# Antibody replacements against a four helix bundle protein

The target is a four helix bundle protein from Anaerolineales.

Target sequence: MDKKAFQNRTKQLALRIIKLAEALPPGRTGDIIGRQIVRSATSVGANYRAACRAKSPADFLNKLKIVEEEADETLYWLELIVEAELLSETRLSEIISETNEIVAMTVAAIKTQKRKQK

Starting antibody Fv, with heavy chain (HC) and light chain (LC) each numbered sequentially: VH: QVQLVQSGAEVKKPGASVKVSCRASGYTSTSRRLSWVRQAPGQGLEWMGWINTASGSTDYSQKLQGRVTMTTDTSTNTVYMELRTLQSDDTAVYYCARFLLYYGSGSNPTETIVWGQGTTVTVSS VL: DVVMTQSPLSLPVTLGQPASISCRSSQSLLDVLEDDFLNWFQQGPGQSPRRLIYKASNRDSGVPDRFSGSGSGTDFTLKISRVEAEDVGVYYCMQDFDVRETFGGGTKVEIK

The predicted pose of the binder on its target:
Amino acid sequence: MDKKAFQNRTKQLALRIIKLAEALPPGRTGDIIGRQIVRSATSVGANYRAACRAKSPADFLNKLKIVEEEADETLYWLELIVEAELLSETRLSEIISETNEIVAMTVAAIKTQKRKQK
Amino acid sequence: QVQLVQSGAEVKKPGASVKVSCRASGYTSTSRRLSWVRQAPGQGLEWMGWINTASGSTDYSQKLQGRVTMTTDTSTNTVYMELRTLQSDDTAVYYCARFLLYYGSGSNPTETIVWGQGTTVTVSS
Amino acid sequence: DVVMTQSPLSLPVTLGQPASISCRSSQSLLDVLEDDFLNWFQQGPGQSPRRLIYKASNRDSGVPDRFSGSGSGTDFTLKISRVEAEDVGVYYCMQDFDVRETFGGGTKVEIK
Repeated sequence: MDKKAFQNRTKQLALRIIKLAEALPPGRTGDIIGRQIVRSATSVGANYRAACRAKSPADFLNKLKIVEEEADETLYWLELIVEAELLSETRLSEIISETNEIVAMTVAAIKTQKRKQK
Repeated sequence: QVQLVQSGAEVKKPGASVKVSCRASGYTSTSRRLSWVRQAPGQGLEWMGWINTASGSTDYSQKLQGRVTMTTDTSTNTVYMELRTLQSDDTAVYYCARFLLYYGSGSNPTETIVWGQGTTVTVSS
Repeated sequence: DVVMTQSPLSLPVTLGQPASISCRSSQSLLDVLEDDFLNWFQQGPGQSPRRLIYKASNRDSGVPDRFSGSGSGTDFTLKISRVEAEDVGVYYCMQDFDVRETFGGGTKVEIK
């Protein structure tokens, strides 16, 4: 996985989620879910950038685990948006797919890093 | 690959009810939405509503509100559509459809739209 | 609900000639991520509908390249560059922008 490409990919996810939050229905549920998903999605890219500046292999691994947690939380908020019928599922399909791929790539990177530290 | 298989043709009298089944195969019913669309003879496609197969949530067209009920049985991956107080203008082919097949990573959400084969319901006196 | 208006309702065509079908929506189908959530379906006699185009301009798998979609926002067009005998049937636009999916009234394509 190219670190520069993945930094850009996670940044683009965050930008897409910021726009998506603007499309949520106005009201308490939309406002709360919108704040939560923007926080988690922007944290994915921020923590991956921090991981790329890690001071040690152990620090890199710890930061990757945070990236995984925030990416998985973002996926959870997307699933709730679909299941609560706040936006049509077809409008979310590509961003859900991308978020899943980011989770999978992060998990793969964690596994690779664990093998290196044995 | 998802397939949608519907129950067989029905002939009903005015005032009766019909319950059409739609069984999904090829993956779990955790796919979220199944839409029902009908088509009267010589007419266009009319959206009836959808059911979220995970939560059981529904949304019905205003025209059919109060006469239609959609339910799901997750143990058999089957959705049911019941239309009550049938009239002759309810004579149609009834389709279940899944317009987006999406599973997280690796899925192609646009690969296939899946329609059931259709169920002919004839309402005649 | 989003109202979808198609024209023409009937389209007799000569084999090998182009055909064009228009679809207009009562509200924009362009989302905040710049995709238009407009689909085109084809239905032959006694058959279930089949999708030809998704997101206004993308051909579905196995759809011949003589079919193309264009347009954005509220105005969309399906074109068949050279009509073949198997292209007869009824064509529908459908929006999946809103949680309540709605169809156009259909355009019947016939060989004259």

Every structure and binding outcome here comes from computation rather than from experiment.

## Step 1: HC threonine 110 to isoleucine

Problem: HC Thr110, in CDR-H3, makes no lasting contact with the target. What happens when it becomes isoleucine?

Solution: Predicted affinity is essentially unchanged, so the starting design remains the baseline. Isoleucine also stays clear of the target, which probably leaves its extra hydrophobic surface with nothing to bury against.

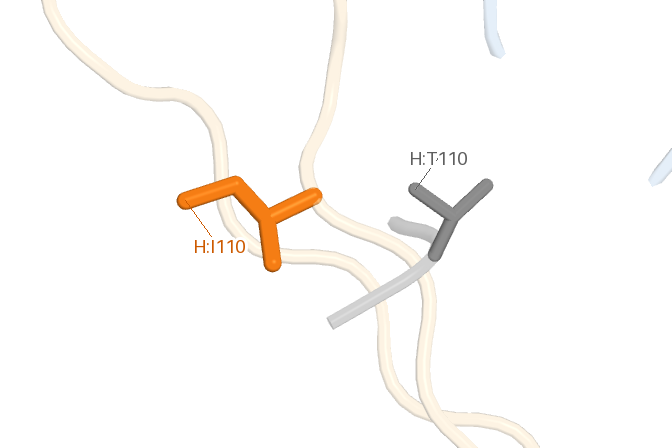
HC threonine 110 to isoleucine, with the old binder laid onto the new pose and no target residue near enough to draw; close-ups show old side chains in gray, new ones in orange and target residues in blue. Here and below, any dashes link polar atoms that lie close in one sampled model; the text goes by what most predictions agree on, which may be fewer bonds.

## Step 2: HC arginine 32 to isoleucine, HC serine 105 to aspartate

Problem: HC Arg32 forms a salt bridge with target Glu83, while HC Ser105 grazes target Glu101. How do isoleucine and aspartate fare in their places?

Solution: Computed binding goes down, and the baseline stays. Ile32 rests against Glu83 without pairing charges, and Asp105 only brushes target Ser97. Both replacements make the antibody more negative near target glutamates, a plausible cost, though their shares cannot be separated.

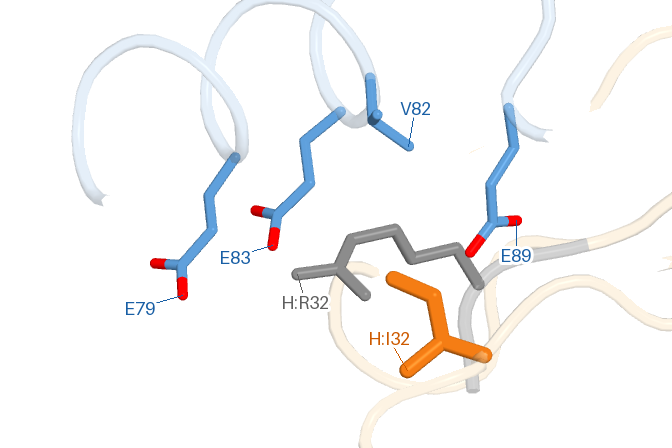
HC arginine 32 to isoleucine, with target Glu79, Val82, Glu83 and Glu89.

## Step 3: HC asparagine 52 to valine, HC tyrosine 102 to arginine

Problem: HC Asn52 hydrogen-bonds to target Glu85. HC Tyr102 lies against target Ile96 and bonds to its backbone. What do valine and arginine do here?

Solution: The pair is strongly disfavored by the calculation and is dropped. No reliable pose emerges, so new contacts are unknown. Valine's side chain cannot hydrogen-bond, and arginine puts a charge beside a hydrophobic residue; either could be responsible.

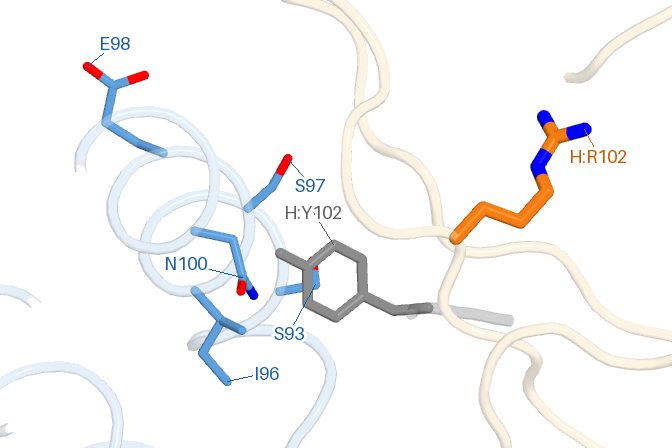
HC tyrosine 102 to arginine, laid onto the earlier pose, with target Ser93, Ile96, Ser97 and Asn100.

## Step 4: LC valine 32 to lysine, LC valine 99 to leucine

Problem: LC Val32 touches target Lys19 and Ala23, and LC Val99 sits against target Leu87 and Ser88. What follows when they become lysine and leucine?

Solution: Predicted affinity is much lower, and neither replacement is kept. The complex cannot be modelled with confidence. Repulsion between the new lysine and target Lys19 is one possible cause, and a poor fit of leucine is another.

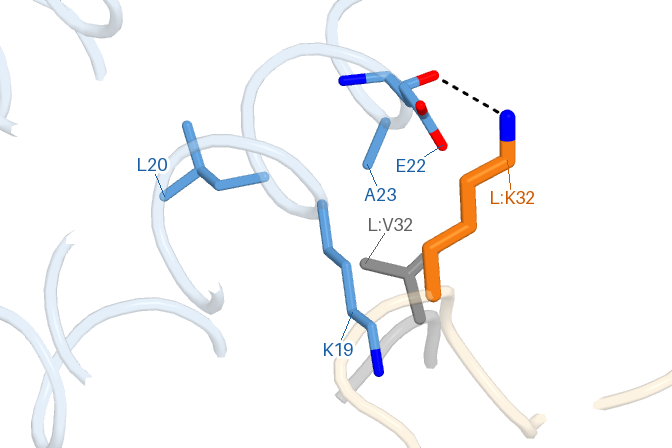
LC valine 32 to lysine, with target Lys19, Leu20, Glu22 and Ala23.

## Step 5: HC arginine 32 to lysine, HC leucine 101 to isoleucine

Problem: HC Arg32 pairs with target Glu83, whereas HC Leu101 has no stable partner on the target. What is the effect of lysine and isoleucine?

Solution: Computed binding goes up, and this design becomes the baseline. Lys32 keeps the positive charge but hardly reaches Glu83. Ile101 settles against target Glu89, Thr90 and Ser93, while HC Tyr103 gains a hydrogen bond to Glu89 and contact with Ser93. A better seating of CDR-H3 on this helix may outweigh the lost salt bridge, although neither replacement is tested alone.

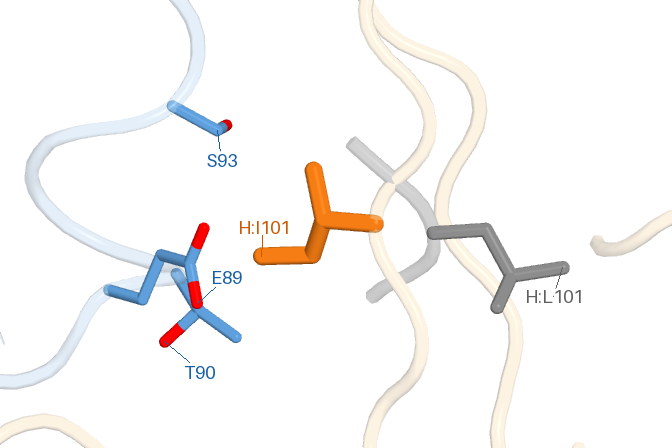
HC leucine 101 to isoleucine, with target Glu89, Thr90 and Ser93.

## Step 6: HC glycine 104 to alanine, HC glycine 106 to lysine

Problem: HC Gly104 has no persistent target contact, and HC Gly106 skims target Glu101. How does the loop respond to alanine and lysine?

Solution: The calculation disfavors the pair, so both glycines stay. Neither new side chain engages the target, and HC Tyr103 loses its hold on target Glu89, Ser93 and Ile96. Glycine permits backbone angles that other residues resist, so the loop may need one or both to position the tyrosine.

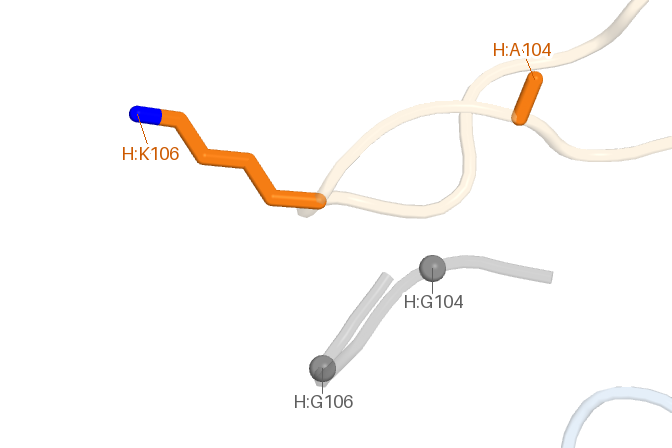
HC glycine 104 to alanine and glycine 106 to lysine, with the old binder laid onto the new pose and no target residue within drawing range.

## Step 7: LC leucine 33 to isoleucine

Problem: LC Leu33, in CDR-L1, leans on target Arg16 and Lys19. What does its isomer isoleucine do?

Solution: Computed binding goes down sharply, and the baseline is unchanged. There is no trustworthy pose, so contacts cannot explain the result. Isoleucine branches right beside the backbone, which might distort the loop at this position.

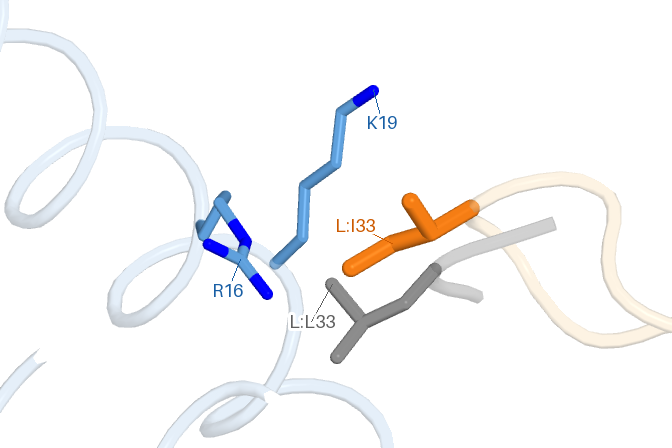
LC leucine 33 to isoleucine, laid onto the earlier pose, with target Arg16 and Lys19.

## Step 8: HC asparagine 52 to lysine, LC phenylalanine 37 to serine

Problem: HC Asn52 hydrogen-bonds to target Glu85 and the backbone of Glu83. LC Phe37 covers target Thr90 and Arg91. How do lysine and serine compare?

Solution: Predicted affinity is far lower, and the pair is discarded. Lys52 keeps the backbone bond and forms a salt bridge with Glu85. HC Lys32 and LC Asp31 gain bridges to target Glu89 and Arg91, respectively. However, Ser37 scarcely reaches Arg91, LC Phe97 loses its backbone bond to that residue, and LC Leu33 leaves target Arg16. The added charge pairs apparently cannot offset the lost packing.

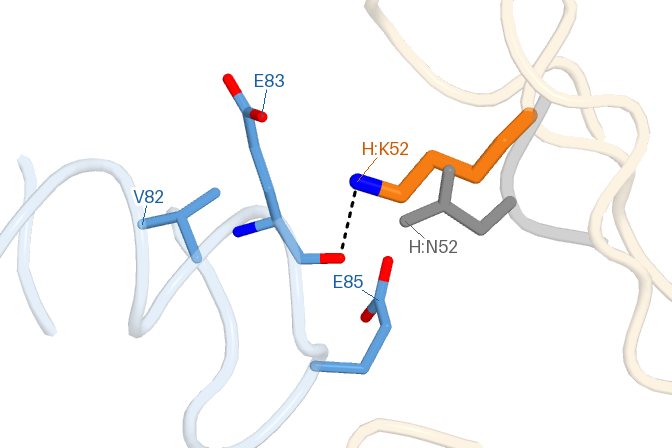
HC asparagine 52 to lysine, with target Val82, Glu83 and Glu85.

## Step 9: LC phenylalanine 37 to methionine, LC phenylalanine 97 to glycine

Problem: LC Phe37 contacts target Thr90 and Arg91. LC Phe97 also lies against Arg91 and bonds to it through the backbone. What comes of methionine and glycine?

Solution: This combination is disfavored by the calculation and set aside. Met37 touches only Arg91, and Gly97 retains just the backbone bond. LC Asp31 gains a salt bridge to Arg91, but LC Asp96 loses its hydrogen bond to Thr90, and LC Leu33 trades target Arg16 for Ile95. The rings probably give this patch a broad cover that smaller residues cannot match.

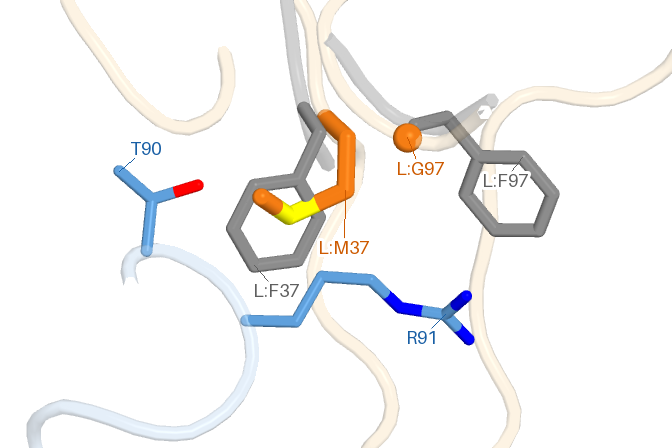
LC phenylalanine 37 to methionine and phenylalanine 97 to glycine, with target Thr90 and Arg91.

## Step 10: HC phenylalanine 99 to lysine, LC leucine 33 to glutamate

Problem: HC Phe99 rests on target Thr90, and LC Leu33 on target Arg16 and Lys19. What happens when both become charged?

Solution: Predicted affinity is higher, and both replacements enter the baseline. Glu33 lies along Arg16 and forms a salt bridge with it. Lys99 and HC Glu111 now hydrogen-bond to Thr90, while HC Ile101 and LC Asp96 lose their packing and hydrogen bond there, respectively. Glutamate, unbranched near the backbone like leucine, plausibly suits this basic patch, but the gain belongs to the pair.

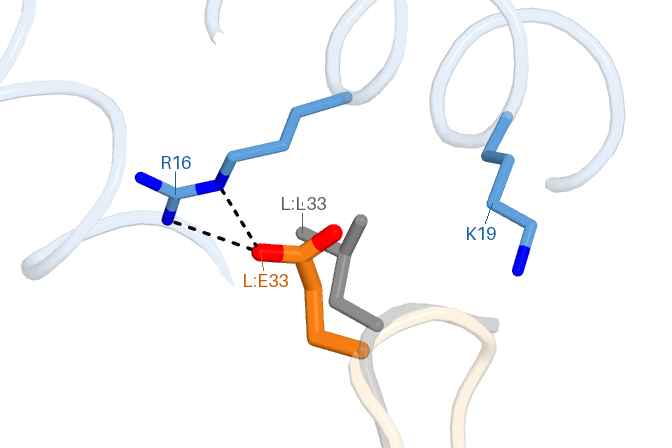
LC leucine 33 to glutamate, with target Arg16 and Lys19.

## Step 11: HC lysine 99 to tyrosine, LC asparagine 58 to lysine

Problem: HC Lys99 hydrogen-bonds to target Thr90, and LC Asn58 makes no regular target contact. Do tyrosine and lysine change anything?

Solution: Computed binding holds about level, so the baseline stands. Tyr99 packs against Thr90, HC Glu111 loses its bond there, and Lys58 finds no partner. Thr90 seems to accept either ring packing or hydrogen bonding from this position.

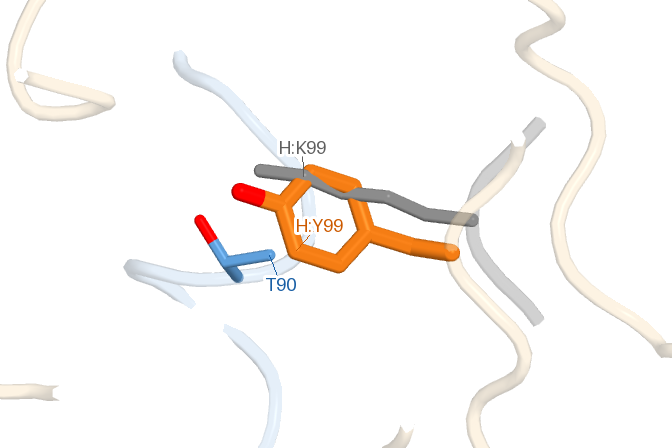
HC lysine 99 to tyrosine, with target Thr90.

## Step 12: HC glycine 106 to alanine, LC phenylalanine 37 to serine

Problem: The backbone of HC Gly106 now hydrogen-bonds to target Glu101, and LC Phe37 still covers target Thr90 and Arg91. How do alanine and serine perform?

Solution: The calculation strongly disfavors them, and neither carries forward. The antibody shifts on the target, Ala106 loses the bond, and Ser37 only grazes Arg91. Both the loop's flexibility and the ring's bulk may matter, but their effects are entangled.

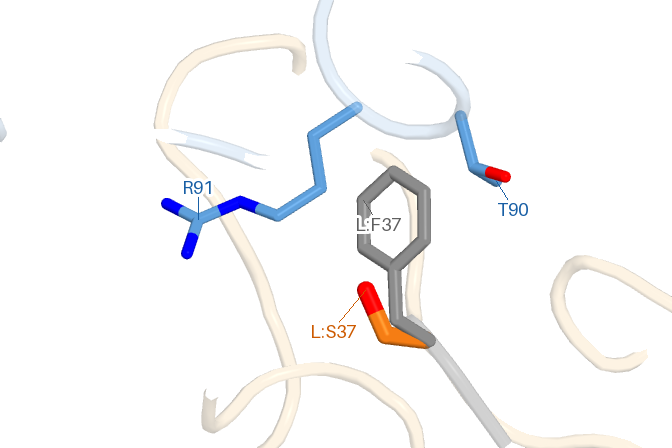
LC phenylalanine 37 to serine, with target Thr90 and Arg91.

## Step 13: HC threonine 30 to glutamate, LC valine 32 to glutamate

Problem: HC Thr30 brushes target Glu89, and LC Val32 contacts target Lys19 and Ala23. What does glutamate do at both sites?

Solution: Predicted affinity is about the same, and the baseline is retained. HC Glu30 has no lasting contact. LC Glu32 touches target Lys19 and Leu20 and forms a salt bridge with Arg91. The cost of taking a charge out of water may cancel that bridge's benefit, or the replacements may offset each other.

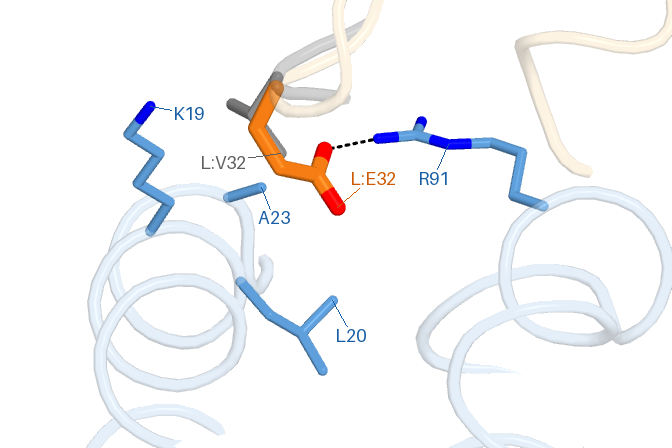
LC valine 32 to glutamate, with target Lys19, Leu20, Ala23 and Arg91.

## Step 14: HC arginine 33 to lysine, LC aspartate 96 to valine

Problem: HC Arg33 forms a salt bridge with target Glu85. LC Asp96 lightly touches target Ser88, Thr90 and Arg91. What results from lysine and valine?

Solution: Computed binding goes down, leaving the baseline in place. Lys33 preserves the bridge, and Val96 packs against Thr90 with a backbone bond to Ser88. However, HC Asn52 loses its hydrogen bond to Glu85. Arginine's broader charged group may help organize that site, though valine could also be the cause.

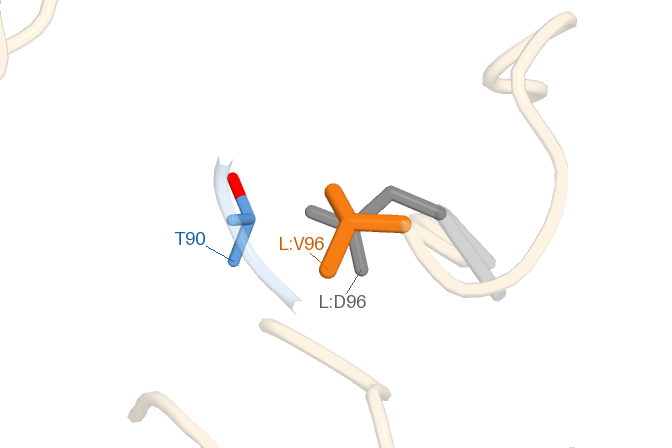
LC aspartate 96 to valine, with target Thr90.

## Step 15: HC serine 105 to arginine

Problem: HC Ser105 makes only glancing contact with target Glu101. What does arginine do in its place?

Solution: The replacement is favored by the calculation and joins the baseline. Arg105 lies against Glu101 and forms a salt bridge with it. As the only change, it earns the credit, probably through its reach and positive charge. That fits step 2, where aspartate here belongs to a disfavored pair.

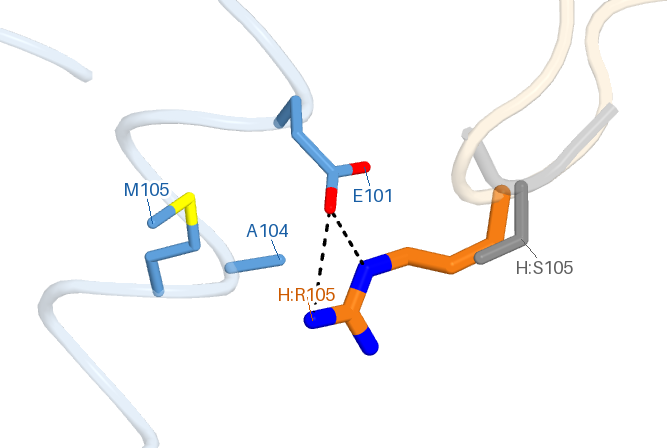
HC serine 105 to arginine, with target Glu101, Ala104 and Met105.

## Step 16: LC valine 99 to isoleucine

Problem: LC Val99, in CDR-L3, sits against target Leu87. How does the slightly larger isoleucine compare?

Solution: Predicted affinity barely moves, and valine stays. Ile99 makes the same hydrophobic contact, so its extra carbon seems to add nothing useful.

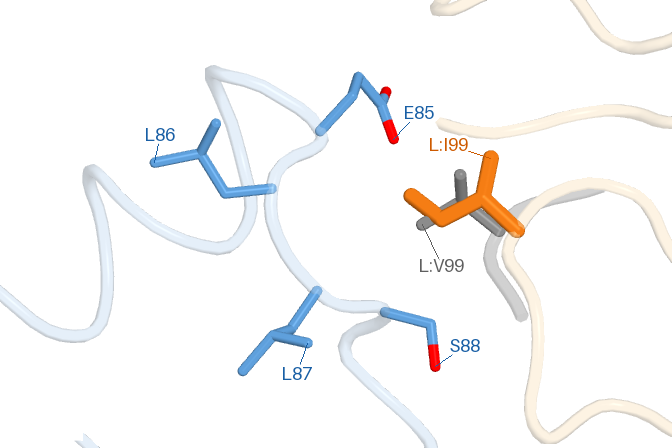
LC valine 99 to isoleucine, with target Glu85, Leu86, Leu87 and Ser88.

## Step 17: LC valine 32 to isoleucine, LC lysine 55 to glutamine

Problem: LC Val32 touches target Lys19 and Ala23, while LC Lys55 forms a salt bridge with target Glu94. What do isoleucine and glutamine bring?

Solution: Predicted affinity is lower, and the pair is not adopted. Ile32 touches only Lys19, and Gln55 loses contact with the target. Removing the positive charge may be costly because LC Asp35 also lies near Glu94 and would repel it, though isoleucine may contribute.

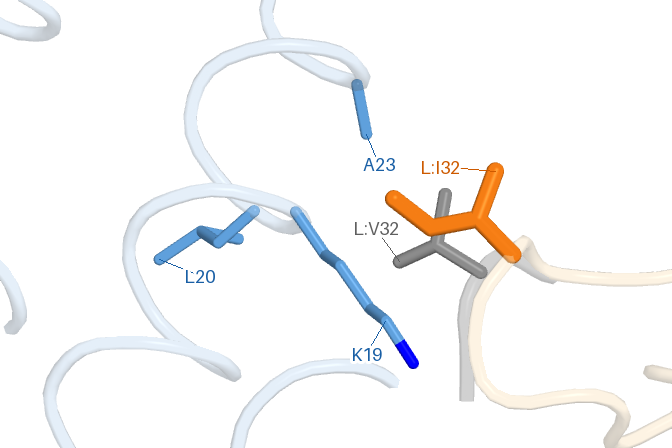
LC valine 32 to isoleucine, with target Lys19, Leu20 and Ala23.

## The final design

The best design is the baseline from step 15, with a confidently modelled interface and far higher predicted affinity than the start. It carries HC Lys32, Lys99, Ile101 and Arg105, plus LC Glu33.

Final sequence: VH: QVQLVQSGAEVKKPGASVKVSCRASGYTSTSKRLSWVRQAPGQGLEWMGWINTASGSTDYSQKLQGRVTMTTDTSTNTVYMELRTLQSDDTAVYYCARKLIYYGRGSNPTETIVWGQGTTVTVSS VL: DVVMTQSPLSLPVTLGQPASISCRSSQSLLDVEEDDFLNWFQQGPGQSPRRLIYKASNRDSGVPDRFSGSGSGTDFTLKISRVEAEDVGVYYCMQDFDVRETFGGGTKVEIK

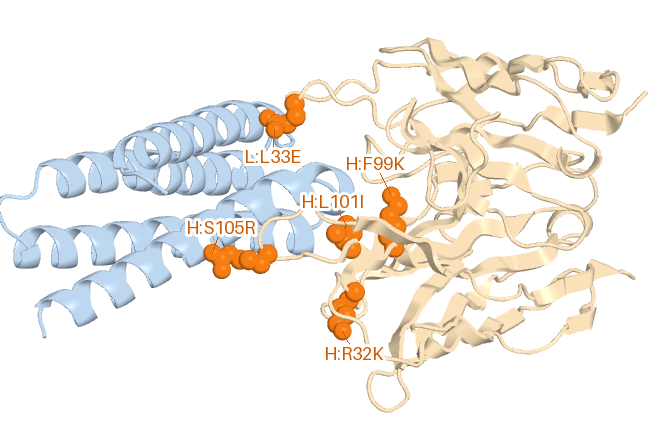
The whole final complex, with the target in pale blue, the binder in pale orange and side chains that differ from the start as orange spheres.

## What this target wants from a binder

The predictions favor matched charges: HC Arg105 for target Glu101, HC Arg33 for Glu85, LC Lys55 for Glu94 and LC Glu33 for Arg16. Only Arg105 is tested alone. HC Trp50 and Asn52 add packing and a hydrogen bond at Glu85.

They also favor aromatic rings at LC 37 and 97 over target Arg91, with HC Ile101 and Tyr103 along the helix from target Glu89 to Ser97. HC 99 accepts lysine or tyrosine against target Thr90, and LC 99 accepts valine or isoleucine against target Leu87.

The calculations argue against isoleucine at LC 33 and, from paired replacements, against shrinking the LC rings, replacing HC Asn52 or the CDR-H3 glycines, and placing like charges together. A new salt bridge does not by itself ensure higher predicted affinity, especially when packing is lost alongside it.